Side-chain swaps in a nanobody against a cupin domain

The target was a Cupin type-2 domain-containing protein.

Target sequence: MKQSLHEIPSTPLQAGEGASMQMLISSQTAPHFAMRKFVIKKEGFMPFHTNTVEHEQYVLKGKARVRMGDESFIAQKDDILFIPAGVAHSYHVIGDEDYEFLCLVPNQEDTIAMVKTGGQGCGC

Starting nanobody, numbered sequentially along the chain: QLQLVESGGGLVQAGGSMRLSCAASGTIANLVVGWHRQAPGKQRELVAKIVGEYTRYDDSVKGRFTISRDNTKNTVYLQMNSLKVEDTAVYYCAAVGIYGSEFSYWGQGTQVTVSS

This is the structural model for those sequences.
């Protein structure tokens, strides 16, 4: 399967400010992990939160201050991030560009079908 | 399936205060939780939302309403101060995953009536 990024709808998120996501490869196509692209507009943010799955990320563009557990650092283009499951994290965009990154997560929601978040879309 | 139950609604005089509660049947720590309201003859509207430490309010309620949460009780609150007759509505608690765009878990609603 091949798709171009512009063919995939971008969905604004209720969390944070200026955040949106594209589901590039979902669990309907791939059995083990999903690939998503996030954009956070300049001056935007995603609030401090935890996830039940680990995240593997590649930064495509821009800069953000990232909190990860008790640590804080600047992430920028070509940086690679690993966020362990259950570790709280946030993103605050800095500089004059949007912050864009790829995010890969395991497809654990189907395995945890009794998760209280209800499985609506990725809900994630 | 996550269940949300609102409470605390009722009749209150204009200028008064009231606190709504939204009790969840499971953890809400990683959810966006919003209070919505629907006045008679109007469309449902988001009043306030909370995720983590982040809060956001509709302009019509800024400075009067405060959303908060207690993760140990899986409960979200809406403190409503300086109530006006136009705040009369059914208030709904709703939730969505942190990466969601549309609220997908809804409570049954609680009536708030503000009398002059």
């Amino acid at each position: 399967m091949k798709q171009s990024l512009h063919e995939i709808p971008s969905t604004p998120l209720q969390a944070g400010e200026g955040a949106s996501m594209q589901m590039l490869i979902s669990s309907q196509t791939a059995p083990h992990f999903a690939m998503r692209k996030f954009v956070i507009k300049k001056e935007g943010f995603m609030p401090f939160h935890t996830n039940t799955v680990e995240h593997e990320q590649y930064v495509l563009k821009g800069k953000a201050r990232v909190r990860m557990g008790d640590e804080s650092f600047i992430a920028q283009k070509d940086d690679i991030l690993f966020i362990p499951a259950g570790v709280a994290h946030s993103y605050h965009v800095i500089g004059d560009e949007d912050y864009e990154f790829l995010c890969l997560v395991p497809n654990q929601e189907d395995t945890i079908a009794m998760v209280k978040t209800g499985g609506q879309g990725c809900g994630c | 399936q996550l269940q949300l139950v609102e409470s605390g609604g009722g009749l209150v005089q204009a200028g008064g205060s009231m606190r709504l509660s939204c009790a969840a049947s499971g953890t809400i720590a990683n959810l966006v939780v919003g209070w919505h309201r629907q006045a008679p003859g109007k469309q449902r509207e988001l009043v306030a939302k909370i995720v983590g430490e982040y809060t956001r309010y509709d302009d019509s309620v800024k400075g009067r309403f405060t959303i908060s949460r207690d993760n140990t009780k899986n409960t979200v609150y809406l403190q409503m101060n300086s109530l006006k007759v136009e705040d009369t509505a059914v208030y709904y608690c709703a939730a969505v995953g942190i990466y969601g765009s549309e609220f997908s878990y809804w409570g049954q609603g609680t009536q708030v009536t503000v009398s002059s």

All structures and effects on binding described here were predicted by computer, and none was measured.

1. The first design combined Y54T+G100F. In the starting nanobody, Tyr54 of CDR2 rested on target Phe45 and Pro47, while Gly100 of CDR3 shared a main-chain hydrogen bond with target Gln14. The modelled interaction became far weaker, and no reliable binding geometry emerged. Either the loss of aromatic packing or the replacement of a flexible glycine could have been responsible.

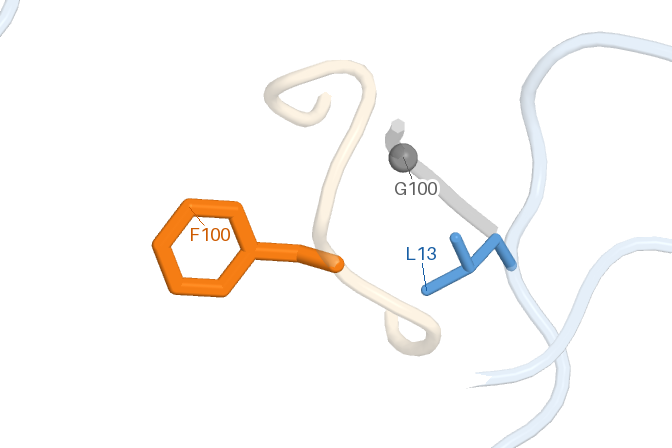
The G100F swap, with the old residue in gray, the new side chain in orange and target Leu13 in blue. The close-ups each come from a single predicted structure, whose polar contacts are dashed; the text follows the consensus of the predictions, so the two can differ.

2. With the starting nanobody still the current lead, I98Q replaced a CDR3 isoleucine that lay against target His49. This greatly weakened the modelled interaction. The nanobody could no longer be placed with confidence, suggesting that a polar amide was a poor substitute for hydrocarbon here.

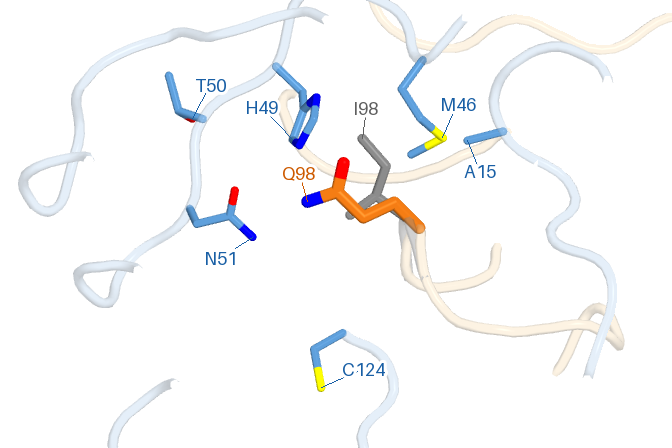
I98Q overlaid on the earlier pose, near target Ala15, Met46, His49 and Asn51.

3. Y105Q exchanged the CDR3 tyrosine that touched target Thr117. The modelled interaction grew stronger, and this design became the current lead. Gln105 made no lasting target contact, but binder Glu53 gained a hydrogen bond to Thr117 and binder Tyr99 settled against target His49. Removing the ring may have let the nanobody seat itself differently, so that the benefit arose at other residues.

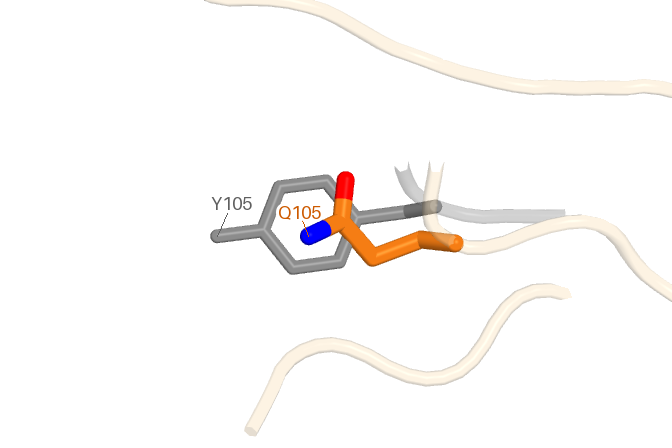
Y105Q, with the old binder overlaid on the new pose and no target residue close enough to draw.

4. Next came N30F+S101T. In the current lead, Asn30 of CDR1 touched target Ala113 and hydrogen-bonded to the Met114 backbone, while Ser101 of CDR3 bonded to the target's Pro12 backbone and Gln14. A much weaker modelled interaction resulted. Phe30 kept only the Ala113 contact; Thr101 held Gln14 and touched target Thr11 but lost the Pro12 bond. Binder Glu53 also let go of target Thr117. The missing hydrogen bonds were a plausible cause, although neither swap was tested alone.

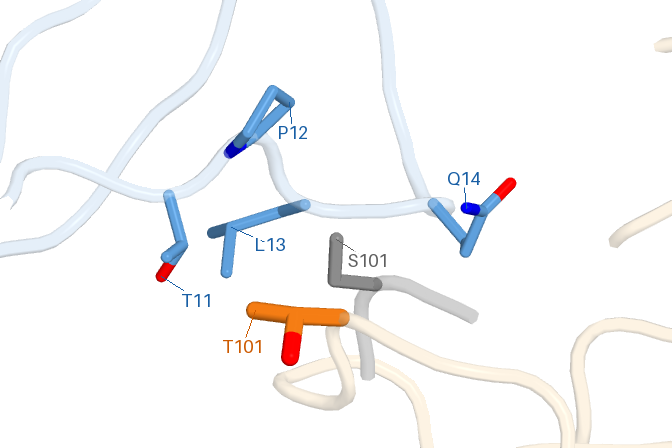
S101T beside target Thr11, Pro12, Leu13 and Gln14.

5. G100K put a long, charged side chain on the binder residue whose backbone paired with that of target Gln14. The modelled interaction weakened sharply. The backbone bond survived, and binder Glu53 and Ser101 gained contacts with target Lys116 and Pro12 respectively, but binder Tyr99 lost its packing against target His49. Glycine may have allowed a loop shape that residues with side chains adopt less easily.

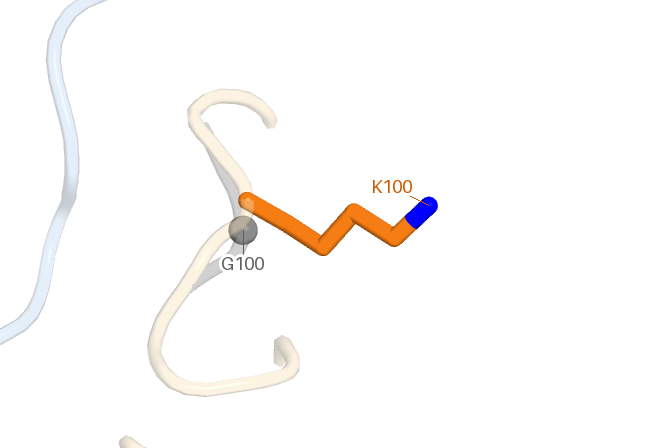
G100K, with no target residue near enough to be shown.

6. K49F+Y99K altered two binder loops. Lys49 had hydrogen-bonded to both the backbone and the side chain of target Gln14. Tyr99 had sat among target Phe38, Met46, His49 and Ile112, with a hydrogen bond to His49. The pair left the modelled interaction far weaker, with no dependable pose. Phenylalanine could not supply lysine's hydrogen bonds, and a charge probably suited the largely nonpolar site of Tyr99 poorly, so either swap could have done the damage.

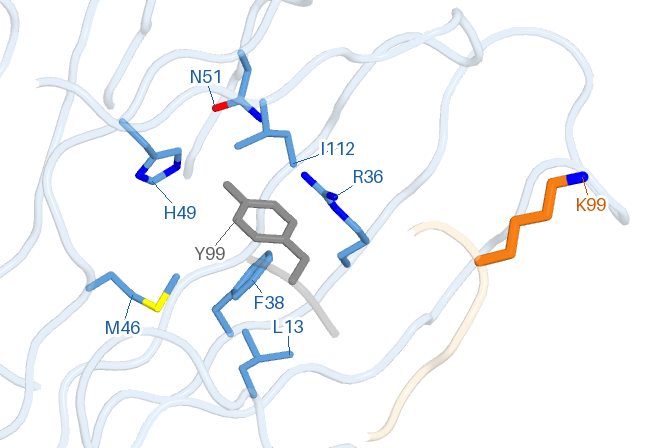
Y99K overlaid on the earlier pose, among target Arg36, Phe38, Met46, His49 and Ile112.

7. S101Y enlarged the binder serine that bonded to the target's Pro12 backbone and, through its own backbone, to Gln14. The modelled interaction got weaker. Tyr101 kept the Gln14 bond and lay against target Thr11 and Pro12, but the Pro12 hydrogen bond vanished, as did the contact between binder Tyr99 and target Phe38. The added packing apparently did not repay the loss of a small, well-placed hydroxyl.

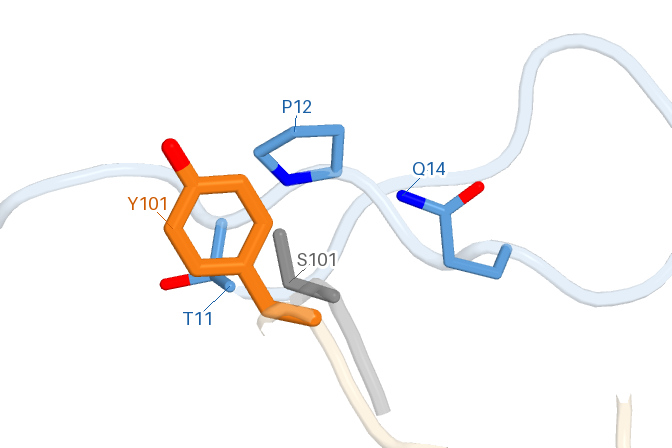
S101Y with target Thr11, Pro12 and Gln14.

8. V51L lengthened a CDR2 side chain that touched target Met114. The strength of the modelled interaction stayed about the same, and the current lead was retained. Leu51 reached target Ala15 as well as Met114, and binder Glu53, Ile98 and Ser101 gained packing. However, binder Asn30 lost its hold on target Ala113 and Met114, and binder Tyr99 its hydrogen bond to target His49. The gains and losses may have cancelled.

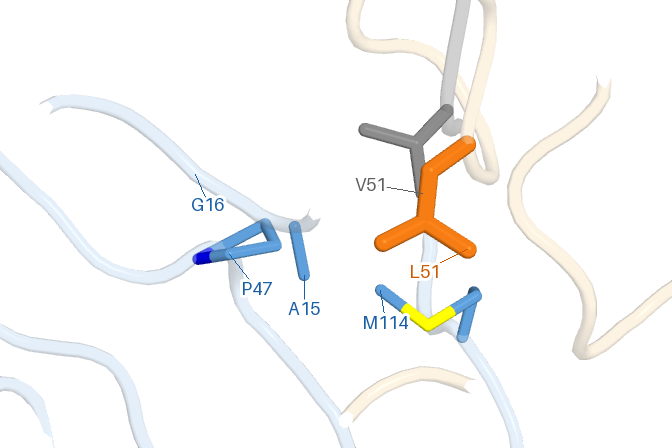
V51L near target Ala15, Gly16, Pro47 and Met114.

9. V51L+R56F again replaced the valine on target Met114, together with a CDR2 arginine that packed against target Glu17 and formed a salt bridge with it. The modelled interaction strengthened, and both swaps joined Y105Q in the current lead. Leu51 touched target Ala15 and Met114, Phe56 found no steady partner, and binder Ile98 lost contact with Ala15. Since V51L alone had been neutral, the gain appeared to require R56F, by itself or with the leucine. The contacts did not explain why giving up a salt bridge helped.

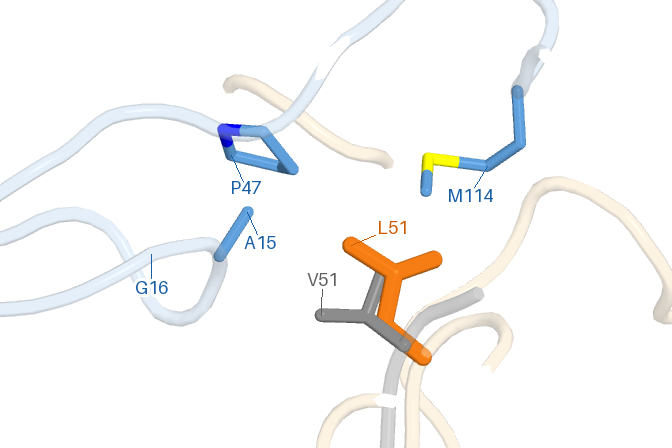
The V51L swap of V51L+R56F, with target Ala15, Gly16, Pro47 and Met114.

10. I98F introduced a ring where the binder's isoleucine now touched target Ile112 and Met114. The modelled interaction became far stronger, making this design the current lead. Phe98 kept those contacts and added target Ala15, Met46, Pro47 and His49. Nearby, binder Asn30 moved its hydrogen bond to the target's Ile112 backbone, binder Glu53 met target Lys116, and binder Tyr99 left target Met46 and bonded to Asn51. The broad nonpolar ring probably filled a hollow that isoleucine had only partly occupied, which would also fit the result with glutamine.

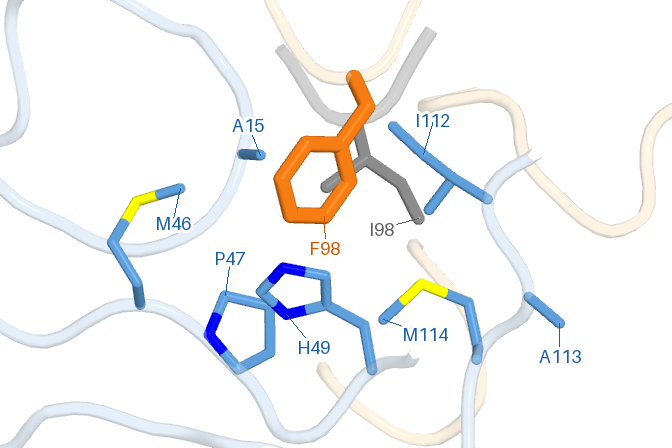
I98F among target Ala15, Met46, Pro47, His49, Ile112 and Met114.

11. E53S+G100Y changed the binder glutamate that touched target Lys116 and hydrogen-bonded to Thr117, along with the glycine paired to target Gln14. The modelled interaction was much weaker. Ser53 only grazed Thr117, and although Tyr100 kept the backbone bond, binder Ser101 lost its bond to target Pro12. Shorter reach at position 53 and strain in CDR3 could both have contributed.

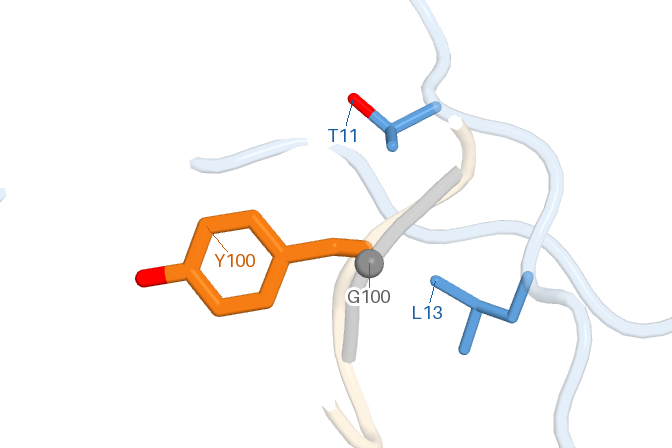
G100Y near target Thr11 and Leu13.

12. V32Q replaced a CDR1 valine nestled against target Gln14 and Ala15. A large weakening of the modelled interaction followed. Gln32 still touched Gln14 and even hydrogen-bonded to its backbone, but it lost Ala15, and the bond from binder Ser101 to target Pro12 disappeared. The site seemed to need a compact nonpolar group more than another hydrogen bond.

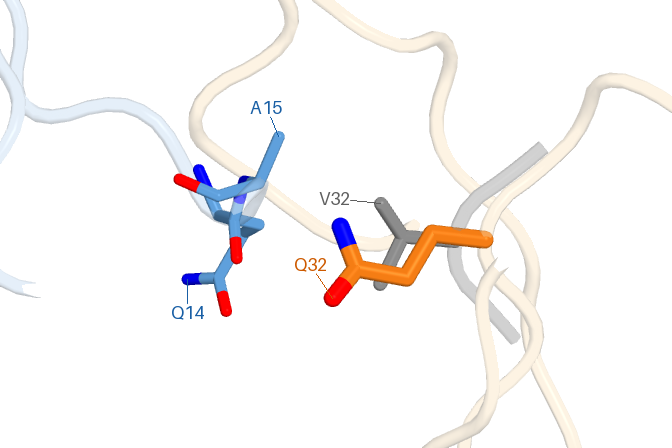
V32Q beside target Gln14 and Ala15.

13. Y99D substituted an acid for the binder tyrosine that leaned on target Phe38 and Ile112 and hydrogen-bonded to Asn51. The modelled interaction became far weaker, and the arrangement of the complex was left uncertain. Aspartate was probably too short to replace the ring, and its charge costly to bury beside nonpolar residues.

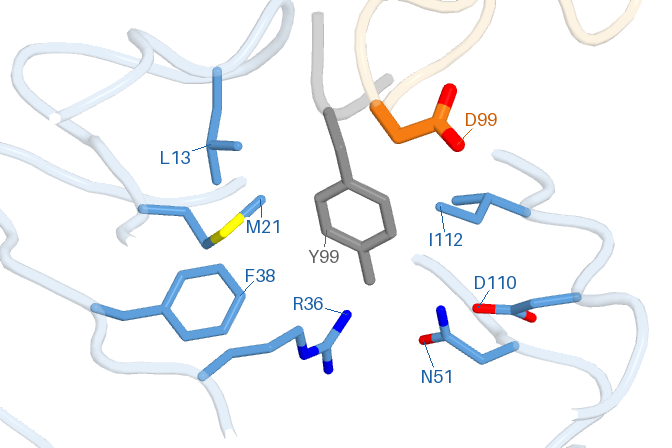
Y99D with target Met21, Arg36, Phe38, Asn51, Asp110 and Ile112.

14. G100L placed a nonpolar side chain on the binder glycine bonded to the target's Gln14 backbone. This weakened the modelled interaction. Leu100 preserved that bond, but neighbouring Ser101 lost its own to target Pro12. With both lysine and leucine unfavorable as single swaps, a conformational preference for glycine seemed likelier than a problem of charge alone.

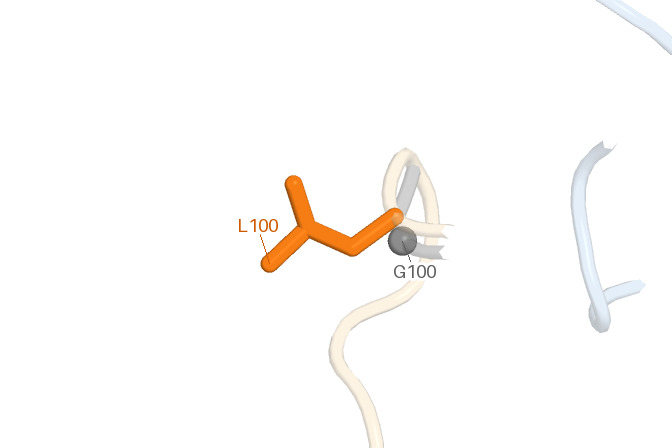
G100L, with no target residue within drawing range.

15. F103S removed a CDR3 ring that rested on target Gln14. The modelled interaction lost much of its strength, and no trustworthy pose remained. Although the phenylalanine's contact looked modest, it may have helped enclose Gln14 or supported the loop in a way that serine could not.

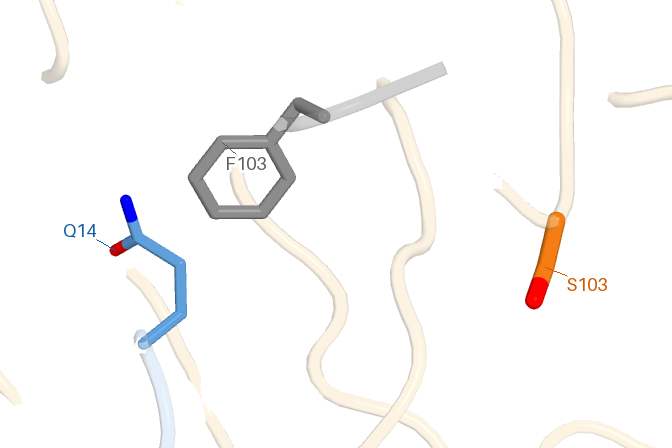
F103S overlaid on the earlier pose, beside target Gln14.

16. Y54D+F103N replaced the binder rings that lay against target Phe45 and Gln14 respectively. The modelled interaction came out far weaker, and the nanobody's position could not be assigned reliably. This agreed with a need for a ring at position 103, but left the separate contribution of Tyr54 unresolved.

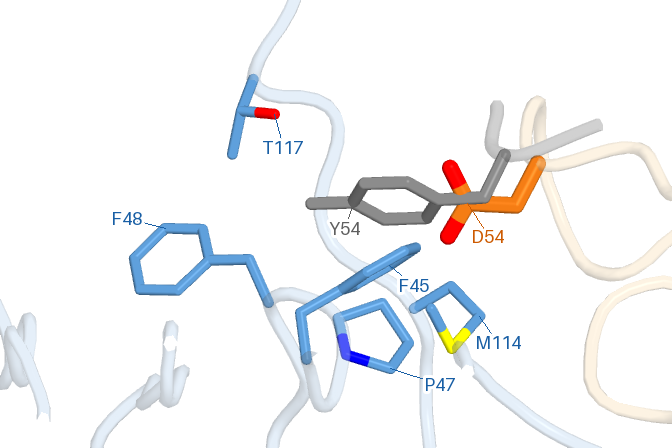
Y54D near target Phe45, Pro47, Phe48, Met114 and Thr117.

17. F98Y added a hydroxyl to the binder ring surrounded by target Ala15, Met46, Pro47, His49, Ile112 and Met114. The modelled interaction grew weaker. Tyr98 retained all that packing and added hydrogen bonds to His49 and the Pro47 backbone, so the contacts alone did not account for the result. Stripping water from the hydroxyl may have cost more than the new bonds returned.

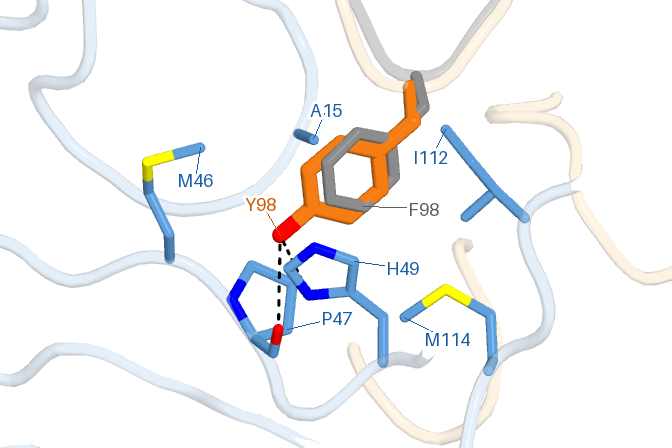
F98Y among target Ala15, Met46, Pro47, His49, Ile112 and Met114.

18. F103W enlarged the binder ring resting on target Gln14. The modelled interaction was essentially unchanged, and the current lead kept its phenylalanine. Trp103 made the same contact, suggesting that either aromatic face served and that extra size added little.

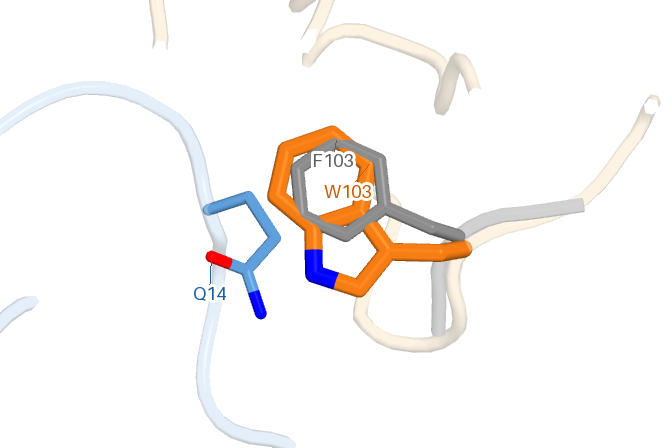
F103W beside target Gln14.

The best design overall was design 10, which carried V51L+R56F+I98F+Y105Q. Its modelled interaction was far stronger than that of the starting nanobody, and its interface was predicted with confidence.

Final sequence: QLQLVESGGGLVQAGGSMRLSCAASGTIANLVVGWHRQAPGKQRELVAKILGEYTFYDDSVKGRFTISRDNTKNTVYLQMNSLKVEDTAVYYCAAVGFYGSEFSQWGQGTQVTVSS

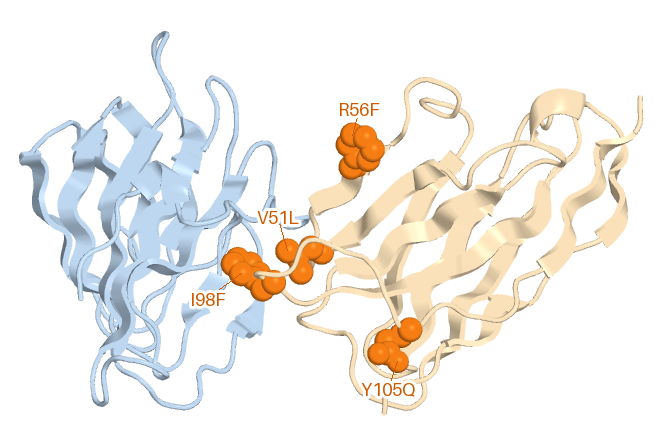
The final complex, with the target in pale blue, the binder in pale orange and the side chains changed from the start as orange spheres.

The predictions favored a binder that surrounded target Gln14 and filled the neighbouring nonpolar surface. Around Gln14, binder Lys49, Gly100 and Ser101 supplied hydrogen bonds, while Val32, Val96 and Phe103 supplied packing. Single swaps pointed to a compact nonpolar residue at binder position 32, glycine at 100, a small hydrogen-bonding serine at 101 and an aromatic ring at 103. Phenylalanine was preferred at 98, bridging target Ala15, the Met46 to His49 stretch, Ile112 and Met114, with binder Tyr99 alongside on target Phe38 and Asn51.

In CDR2, either valine or leucine served at 51, and the Arg56 salt bridge was dispensable. Binder Glu53 held target Lys116 and Thr117, and binder Tyr54 covered target Phe45. Keeping these two and Lys49 looked prudent, although each was changed only in combination. The predictions disfavored polar groups at 98, an acid at 99, a long polar residue at 32, any tested side chain at 100, bulk at 101 and loss of the ring at 103. An extra hydrogen bond did not by itself make the modelled interaction stronger.